Mutating a nanobody against a Bacteroidales immunity protein

The starting design was a nanobody that lay across several strands and neighbouring loops of its target, an Immunity protein 40 domain-containing protein from Bacteroidales. The structures and binding effects described here, however plausible, were computed and not measured.

Target: MLTGFIASLCLSSKKSKSDRTLKSVSLELLGVNGFAYPRKEALKIANRYFNSNKSILGGDVYKLVNGRIESTSDSWYCDRKVSESSYDYVVRSYHIAYDYIRDYPDKANTFFSIVIEQIEDEI

Starting nanobody: QVQLQESGGGLVQAGGSLRLSCAASGNIFRIWVMGWYRQAPGKEREFVASITSGGYTDYADSVKGRFTISRDNAKNTVYLQMNSLKPEDTAVYYCAVFARLRNNGNEGRRYWGQGTQVTVSS

This is the structural model for those sequences.
């Protein structure tokens, strides 16, 4: 378990020193193998999952505070309904995730993780 | 891996009560939903009740008003208080959790317990 300070900072442009964009933040300080993304990138990722027929189970919201990633405890989820087809679930889970990320109150340094369904296909 | 330990099943007379418990353990980062399903002999598994981490509940129509689901987030434990039990409630009751593990950060799944028998005699 890591207790140290780790931050990922992506610089996306050479045109201006003030034009800095953080594209992702590692969640390893929270003991999680994965990444969280700012709103715009998270929406692109949700769309890519939809186009790949991946169901989005849910996600979590984080903040980068003084260079450290912290959980906000805010999250969303979408559980498959009993009579729901796999395709209908993919569609519904995408819209729930997209709307949640789009509509989340605008706060600086906010990052979203997106969690897809793990398919148990080789047992 | 995730382990789900159900307890509290048994034999009870119609009109009686039971309280089921299910404790989740393992390399768990977040449990979004905990719930209960049941399967009677010769029937398909059916939904009984669920509860989110925020406390929002859902129930099958057949158990509304008789069953109450609750959870203790600090203990990763879900409870099902079953009152006014009927012979039709006889089934194996399965705990289910909808969760994200620490080592599968971008993936999650539903995990199932092994089940606990509930038998309601007339």
């Amino acid at each position: 378990m890591l207790t140290g300070f780790i931050a990922s900072l992506c610089l996306s442009s050479k045109k201006s020193k003030s034009d800095r964009t953080l594209k992702s933040v590692s969640l390893e300080l929270l003991g999680v193998n994965g990444f969280a993304y700012p709103r715009k990138e998270a929406l692109k990722i949700a769309n890519r999952y939809f186009n790949s027929n991946k169901s989005i189970l849910g996600g979590d919201v984080y903040k980068l505070v003084n260079g450290r990633i912290e959980s906000t405890s805010d999250s969303w989820y979408c559980d498959r309904k009993v009579s729901e087809s796999s395709y209908d679930y993919v569609v519904r889970s995408y819209h729930i995730a997209y709307d949640y990320i789009r509509d989340y109150p605008d706060k600086a340094n906010t990052f979203f993780s997106i969690v897809i369904e793990q398919i148990e296909d080789e047992i | 891996q995730v382990q789900l330990q159900e307890s509290g099943g048994g034999l009870v007379q119609a009109g009686g009560s039971l309280r089921l418990s299910c404790a989740a353990s393992g390399n768990i980062f977040r449990i979004w939903v905990m719930g209960w399903y049941r399967q009677a002999p010769g029937k398909e598994r059916e939904f009984v009740a669920s509860i989110t981490s925020g406390g929002y509940t859902d129930y099958a129509d057949s158990v509304k008003g008789r069953f109450t689901i609750s959870r203790d987030n600090a203990k990763n434990t879900v409870y099902l208080q079953m009152n006014s039990l009927k012979p039709e409630d006889t089934a194996v009751y399965y705990c289910a959790v909808f969760a994200r593990l620490r080592n599968n950060g971008n993936e999650g799944r539903r995990y199932w317990g092994q089940g606990t028998q509930v038998t309601v005699s007339s």

Numbering is sequential along each chain, not by an antibody scheme, and residues belong to the nanobody unless marked as the target's. In CDR1, W32 rested on a largely nonpolar patch, while R30 paired with target D60. CDR3 hydrogen-bonded to the target's backbone and reached acidic side chains with its arginines. This design was the first running best.

Round 1 changed R to K at position 110, where arginine formed a salt bridge with target D79. Predicted affinity was about the same, so arginine stayed. Lysine kept the bridge, suggesting that either positive group could serve, although T52 lost contact with target Y77.

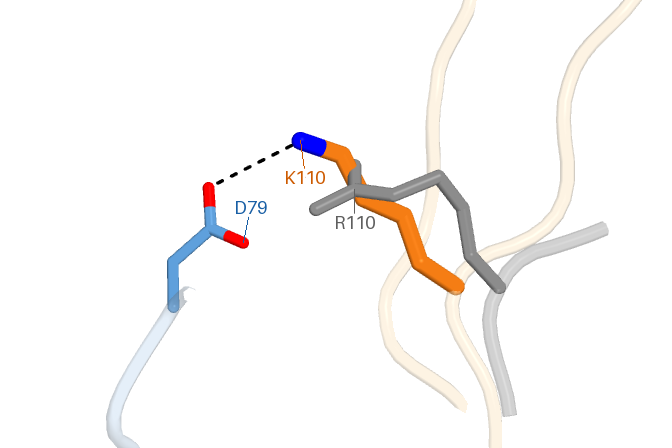
R to K at position 110, with the old side chain gray, the new one orange and target D79 blue. These views use one predicted model apiece and draw its polar contacts as dashes; only those that persist from model to model count as bonds in the text.

Round 2 combined W to Y at position 32, R to Y at position 102 and E to Y at position 107. W32 had covered target L57, G58, Y77 and V115, R102 had bonded to the backbone of target L30 and N33, and E107 had leaned on target I116 and Q118. Predicted affinity hardly moved, and none was kept. Y32 traded the nonpolar patch for a hydrogen bond to target D60, Y102 gained packing against target G31 and V32, and Y107 kept the same partners. Gains and losses may have cancelled.

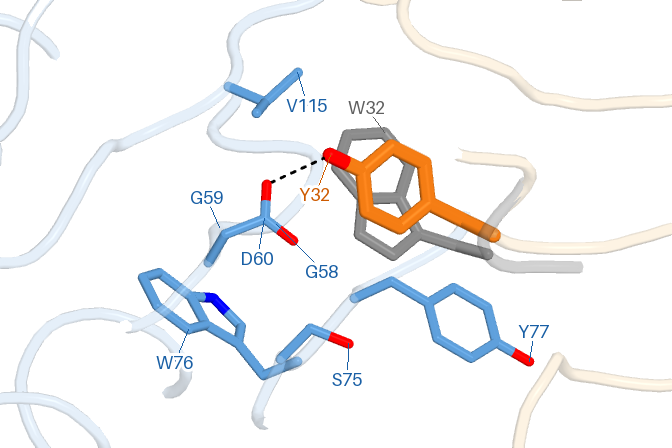
W to Y at position 32, near target G58, D60, Y77 and V115.

Round 3 tried N to I at position 106, whose backbone bonded to that of target I116. Predicted binding was essentially unchanged, and asparagine remained. Isoleucine preserved the bond and added packing against the same residue, apparently to little benefit.

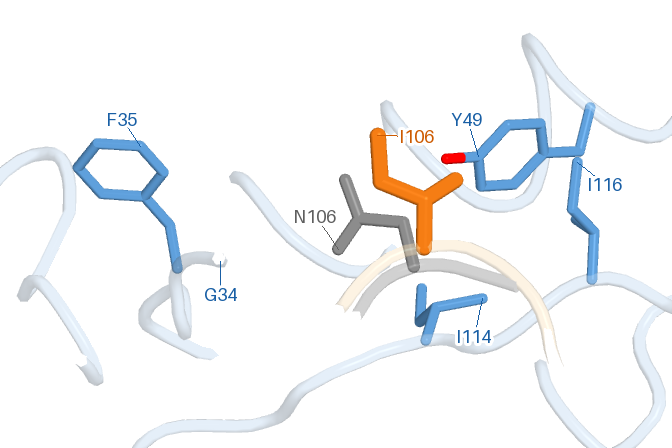
N to I at position 106, near target F35, I114 and I116.

Round 4 changed W to I at position 32, over the patch around target L57 and Y77. Predicted affinity fell, and the mutation was dropped. The variant could not be placed reliably, but a small branched side chain probably could not span the surface that tryptophan covered.

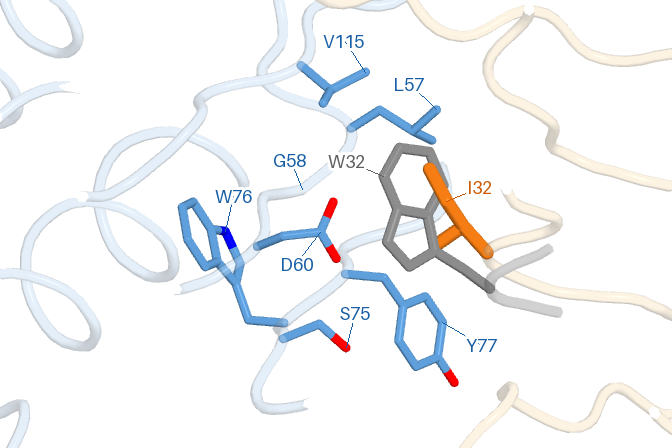
W to I at position 32, near target L57, Y77 and V115.

Round 5 paired R to F at position 102 with N to F at position 106, replacing residues bonded to the backbone of target L30, N33 and I116. The pair was expected to reduce affinity and was discarded. No dependable structure emerged to show which ring was responsible.

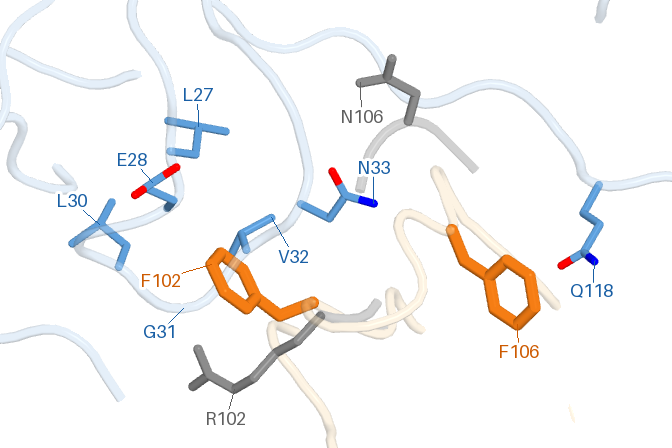
R to F at position 102 and N to F at position 106, overlaid on the earlier pose near target L30, V32 and N33.

Round 6 made N to M at position 106 and R to Q at position 110, whose partners were target I116 and D79, respectively. Predicted affinity fell sharply, and neither was retained. The binding geometry was uncertain. Neutral glutamine cannot form a salt bridge, which may have mattered, but methionine could also have contributed.

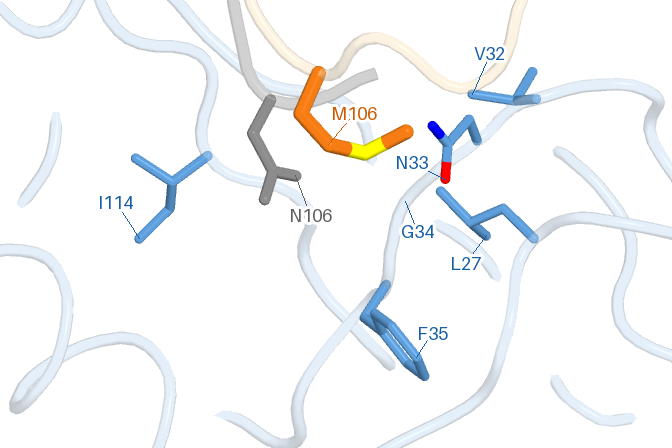
N to M at position 106, overlaid on the earlier pose near target N33, F35 and I114.

Round 7 changed G to L at position 108, where the backbone bonded to that of target I116 and Q118. The variant was predicted to bind much more weakly and was set aside. Its contacts were unresolved, but such a close approach between backbones probably left little room for a side chain.

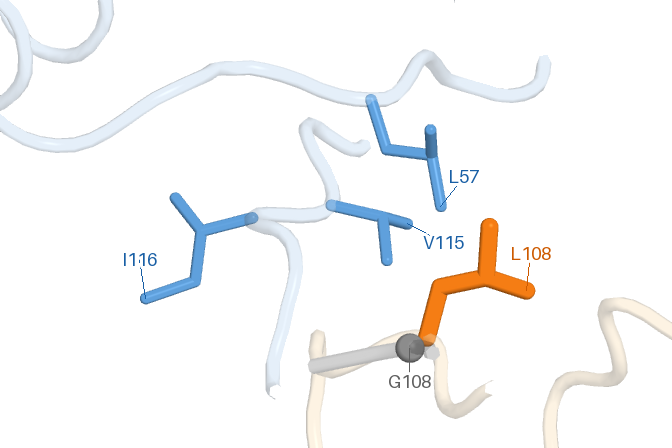
G to L at position 108, near target L57, V115 and I116.

Round 8 tested R to Y at position 110, the salt-bridge partner of target D79. This was expected to reduce affinity, so the starting design remained the running best. No trustworthy placement was found, though the contrast with lysine suggested that positive charge mattered here.

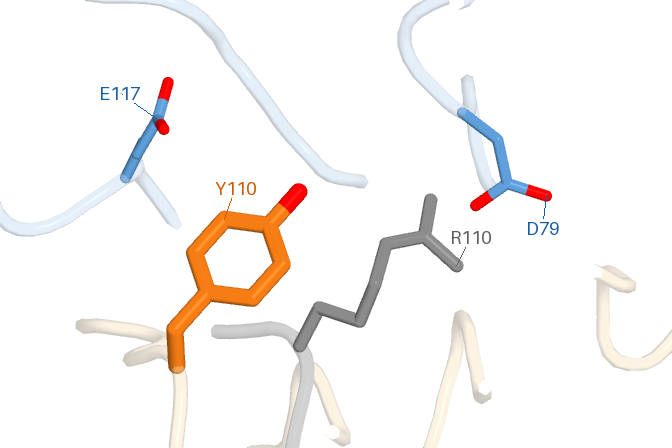
R to Y at position 110, near target D79 and E117.

Round 9 combined F to Y at position 29, N to E at position 106 and R to S at position 109. The old residues had, respectively, touched target V32, bonded to target I116 and formed a salt bridge with target E120. Predicted affinity rose, and all three entered the running best. Y29 and E106 kept the earlier contacts, while S109 gave up the bridge and only grazed target L57 and Q118. These contacts did not explain the gain.

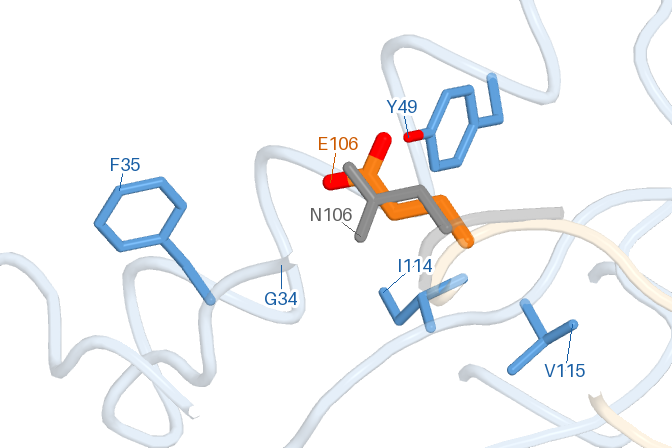
N to E at position 106, near target F35, Y49 and I114.

Round 10 made F to Q at position 98, G to S at position 105 and G to T at position 108. F98 had rested against target Y77 and D79, and the glycines had bonded to the backbone of target N33, I116 and Q118. Predicted affinity fell steeply, and the set was dropped. The complex was too uncertain to interpret, though crowding at position 108 would fit round 7.

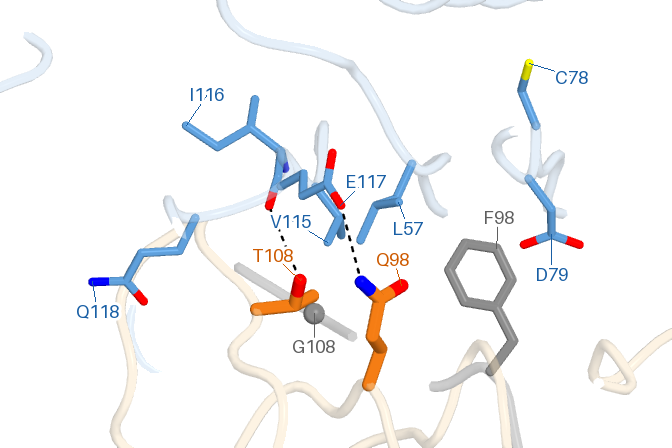
F to Q at position 98 and G to T at position 108, near target L57, D79 and I116.

Round 11 joined Y to F at position 29, beside target V32, with R to I at position 30, which had a salt bridge to target D60 and a hydrogen bond to target S71. The pair was expected to reduce affinity greatly and was rejected. No reliable arrangement emerged. Since phenylalanine had served in the starting design, losing arginine seemed the likelier cause.

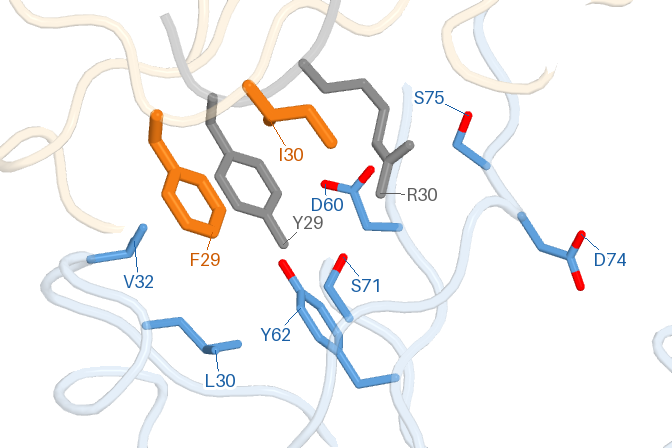
Y to F at position 29 and R to I at position 30, near target V32, D60 and S71.

Round 12 tested W to Y at position 32 alone, where tryptophan covered target L57, G58, G59, Y77 and V115. The variant was predicted to bind more weakly, so tryptophan stayed. Tyrosine bonded to target D60 but retained only target V115 from the old patch, and R100 lost its links to target D60 and Y62. The new hydrogen bond apparently could not repay those losses.

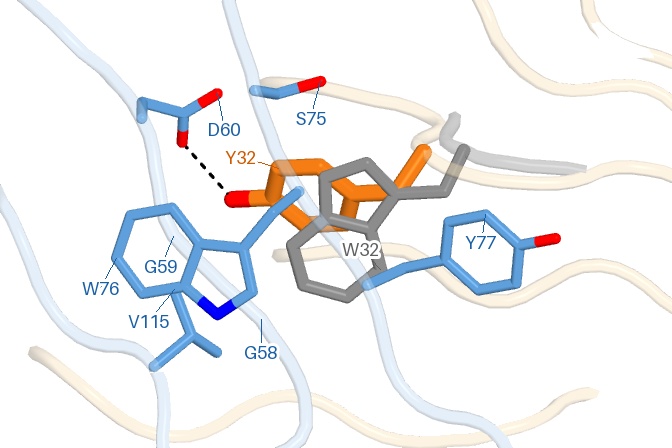
W to Y at position 32, near target G59, D60, Y77 and V115.

Round 13 changed F to L at position 98, against target Y77 and D79, and E to G at position 106, bonded to target I116. Together they were expected to enhance affinity, and both were carried forward. L98 reached target L57 as well, and G106 switched its backbone bond to target N33, while R30 lost its bond to target S71. A better leucine fit or a more pliable loop could have helped.

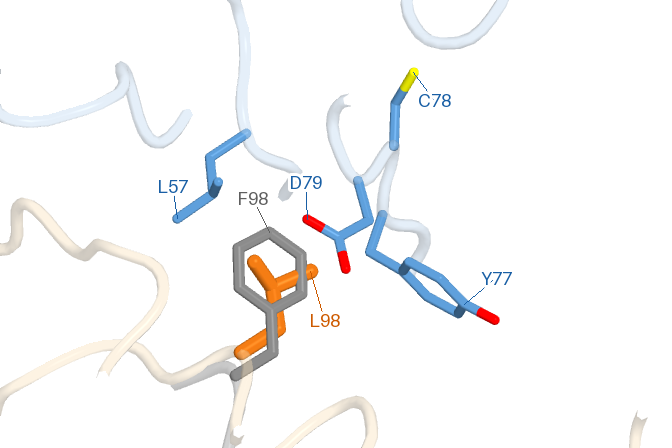
F to L at position 98, near target L57, Y77 and D79.

Round 14 revisited R to K at position 110, where arginine now engaged both target D79 and the backbone of target R80. Predicted affinity rose, and lysine joined the running best. It kept the salt bridge and packed against target D79, while R30 regained target S71. The intervening mutations may have let lysine sit better than in round 1, a reminder that a substitution's effect can depend on its surroundings.

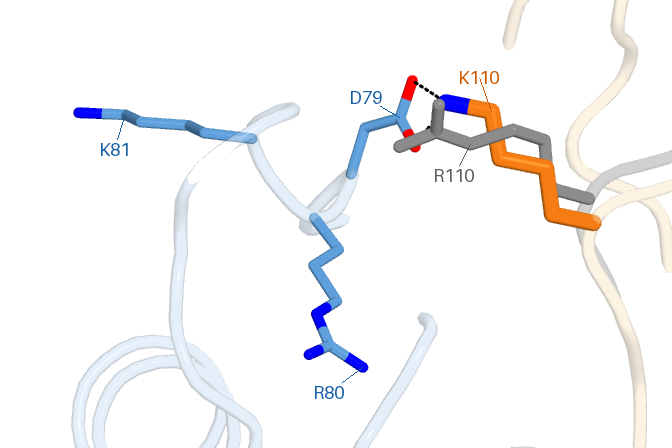
R to K at position 110, near target D79, R80 and K81.

Round 15 tried Y to S at position 29, where tyrosine touched target V32 and hydrogen-bonded to target Y62. Predicted affinity fell a long way, and tyrosine was retained. The new contacts could not be established, but serine was probably too short to replace the ring's packing.

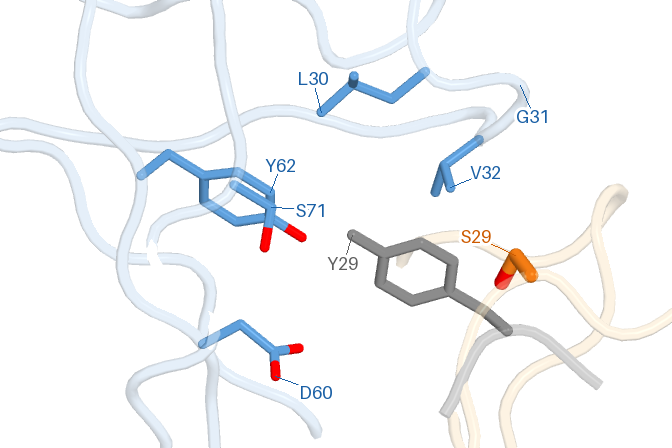
Y to S at position 29, near target V32 and Y62.

Round 16 changed R to V at position 100, which had a salt bridge to target D60, a hydrogen bond to target S113 and packing against target V115. The variant was predicted to bind more tightly and became the running best. Valine kept only the packing, while R102 gained contact with target G31. With R30 already serving target D60, another arginine may not have repaid the cost of shedding water and holding a long side chain still.

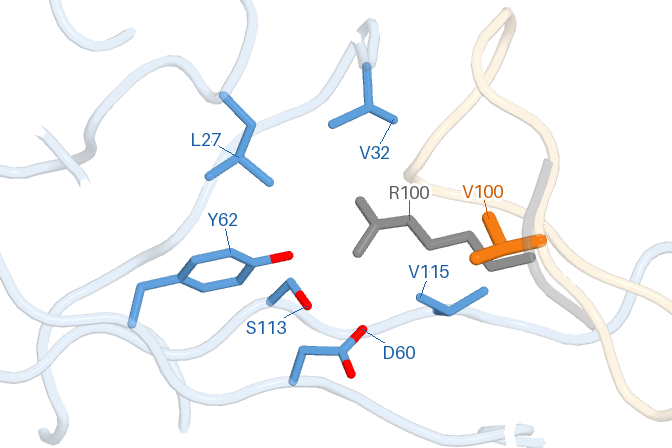
R to V at position 100, near target D60, S113 and V115.

Round 17 combined V to S at position 33, L to R at position 98 and E to L at position 107. V33 had touched target Y77, L98 target L57, Y77 and D79, and E107 target I116. Predicted affinity fell sharply, and none was adopted. The nanobody shifted, R98 formed a salt bridge with target E117, and L107 also reached target Q118. Neither S33 nor R98 packed against target Y77, and R30 lost contacts too, which probably outweighed the additions.

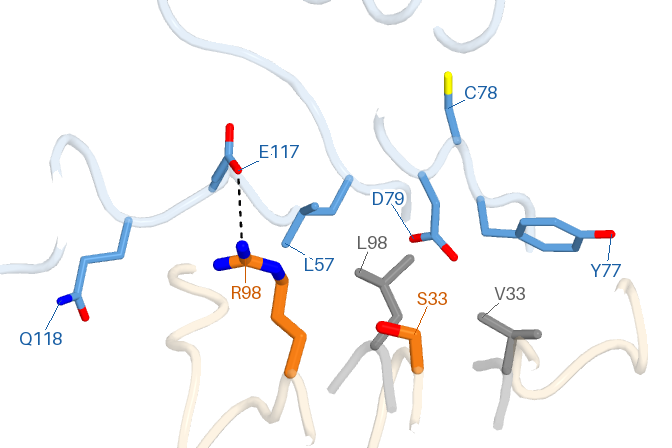
V to S at position 33 and L to R at position 98, near target Y77, D79 and E117.

Round 18 tested W to R at position 32, where tryptophan spanned target L57 through D60, Y77 and V115 and hydrogen-bonded to target D60. The mutation was expected to reduce affinity greatly and was discarded. Arginine formed a salt bridge with target D60 and bonded to the backbone of target W76, but the nanobody moved, and L98 and K110 lost packing. Charge pairing seemed a poor substitute for a broad ring.

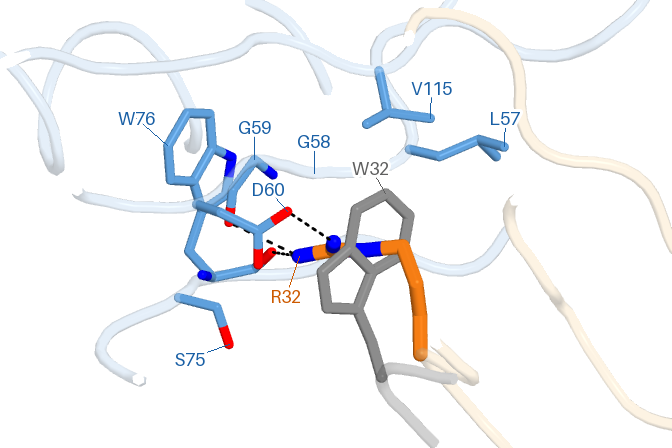
W to R at position 32, near target G58, D60 and W76.

The best design overall came from round 16 and was predicted to bind far more tightly than the start, with a confidently modelled interface. It carried F to Y at position 29, F to L at 98, R to V at 100, N to G at 106, R to S at 109 and R to K at 110.

Final nanobody: QVQLQESGGGLVQAGGSLRLSCAASGNIYRIWVMGWYRQAPGKEREFVASITSGGYTDYADSVKGRFTISRDNAKNTVYLQMNSLKPEDTAVYYCAVLAVLRNNGGEGSKYWGQGTQVTVSS

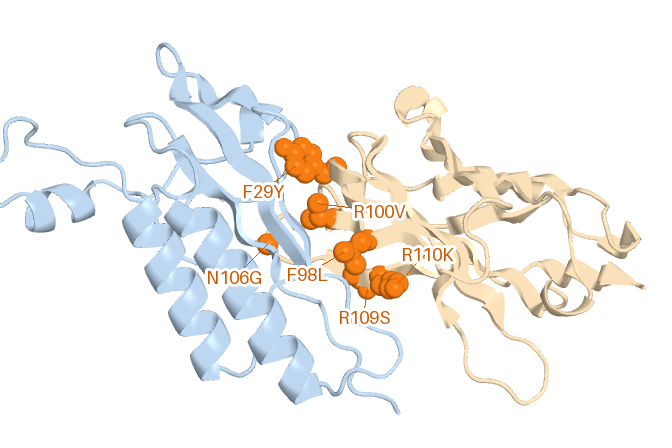
The final complex, with the target pale blue, the nanobody pale orange and side chains that differ from the start as orange spheres.

Against this target, the predictions favored a nonpolar centre with positive charges beside it. Tryptophan at position 32 covered the patch around target L57, Y77 and V115, supported by compact nonpolar residues at 33, 98 and 100, while an aromatic ring at 29 met target V32. Arginine at 30 suited target D60, and a positive residue at 110, preferably lysine in the later designs, suited target D79. CDR3 held the target's backbone through positions 102, 105, 106 and 108, with glycine favored at 108 and more latitude at 106. The predictions argued against replacing W32, shrinking position 29, adding bulk at 108, removing the charge at 110 and probably 30, or trading central packing for an extra salt bridge.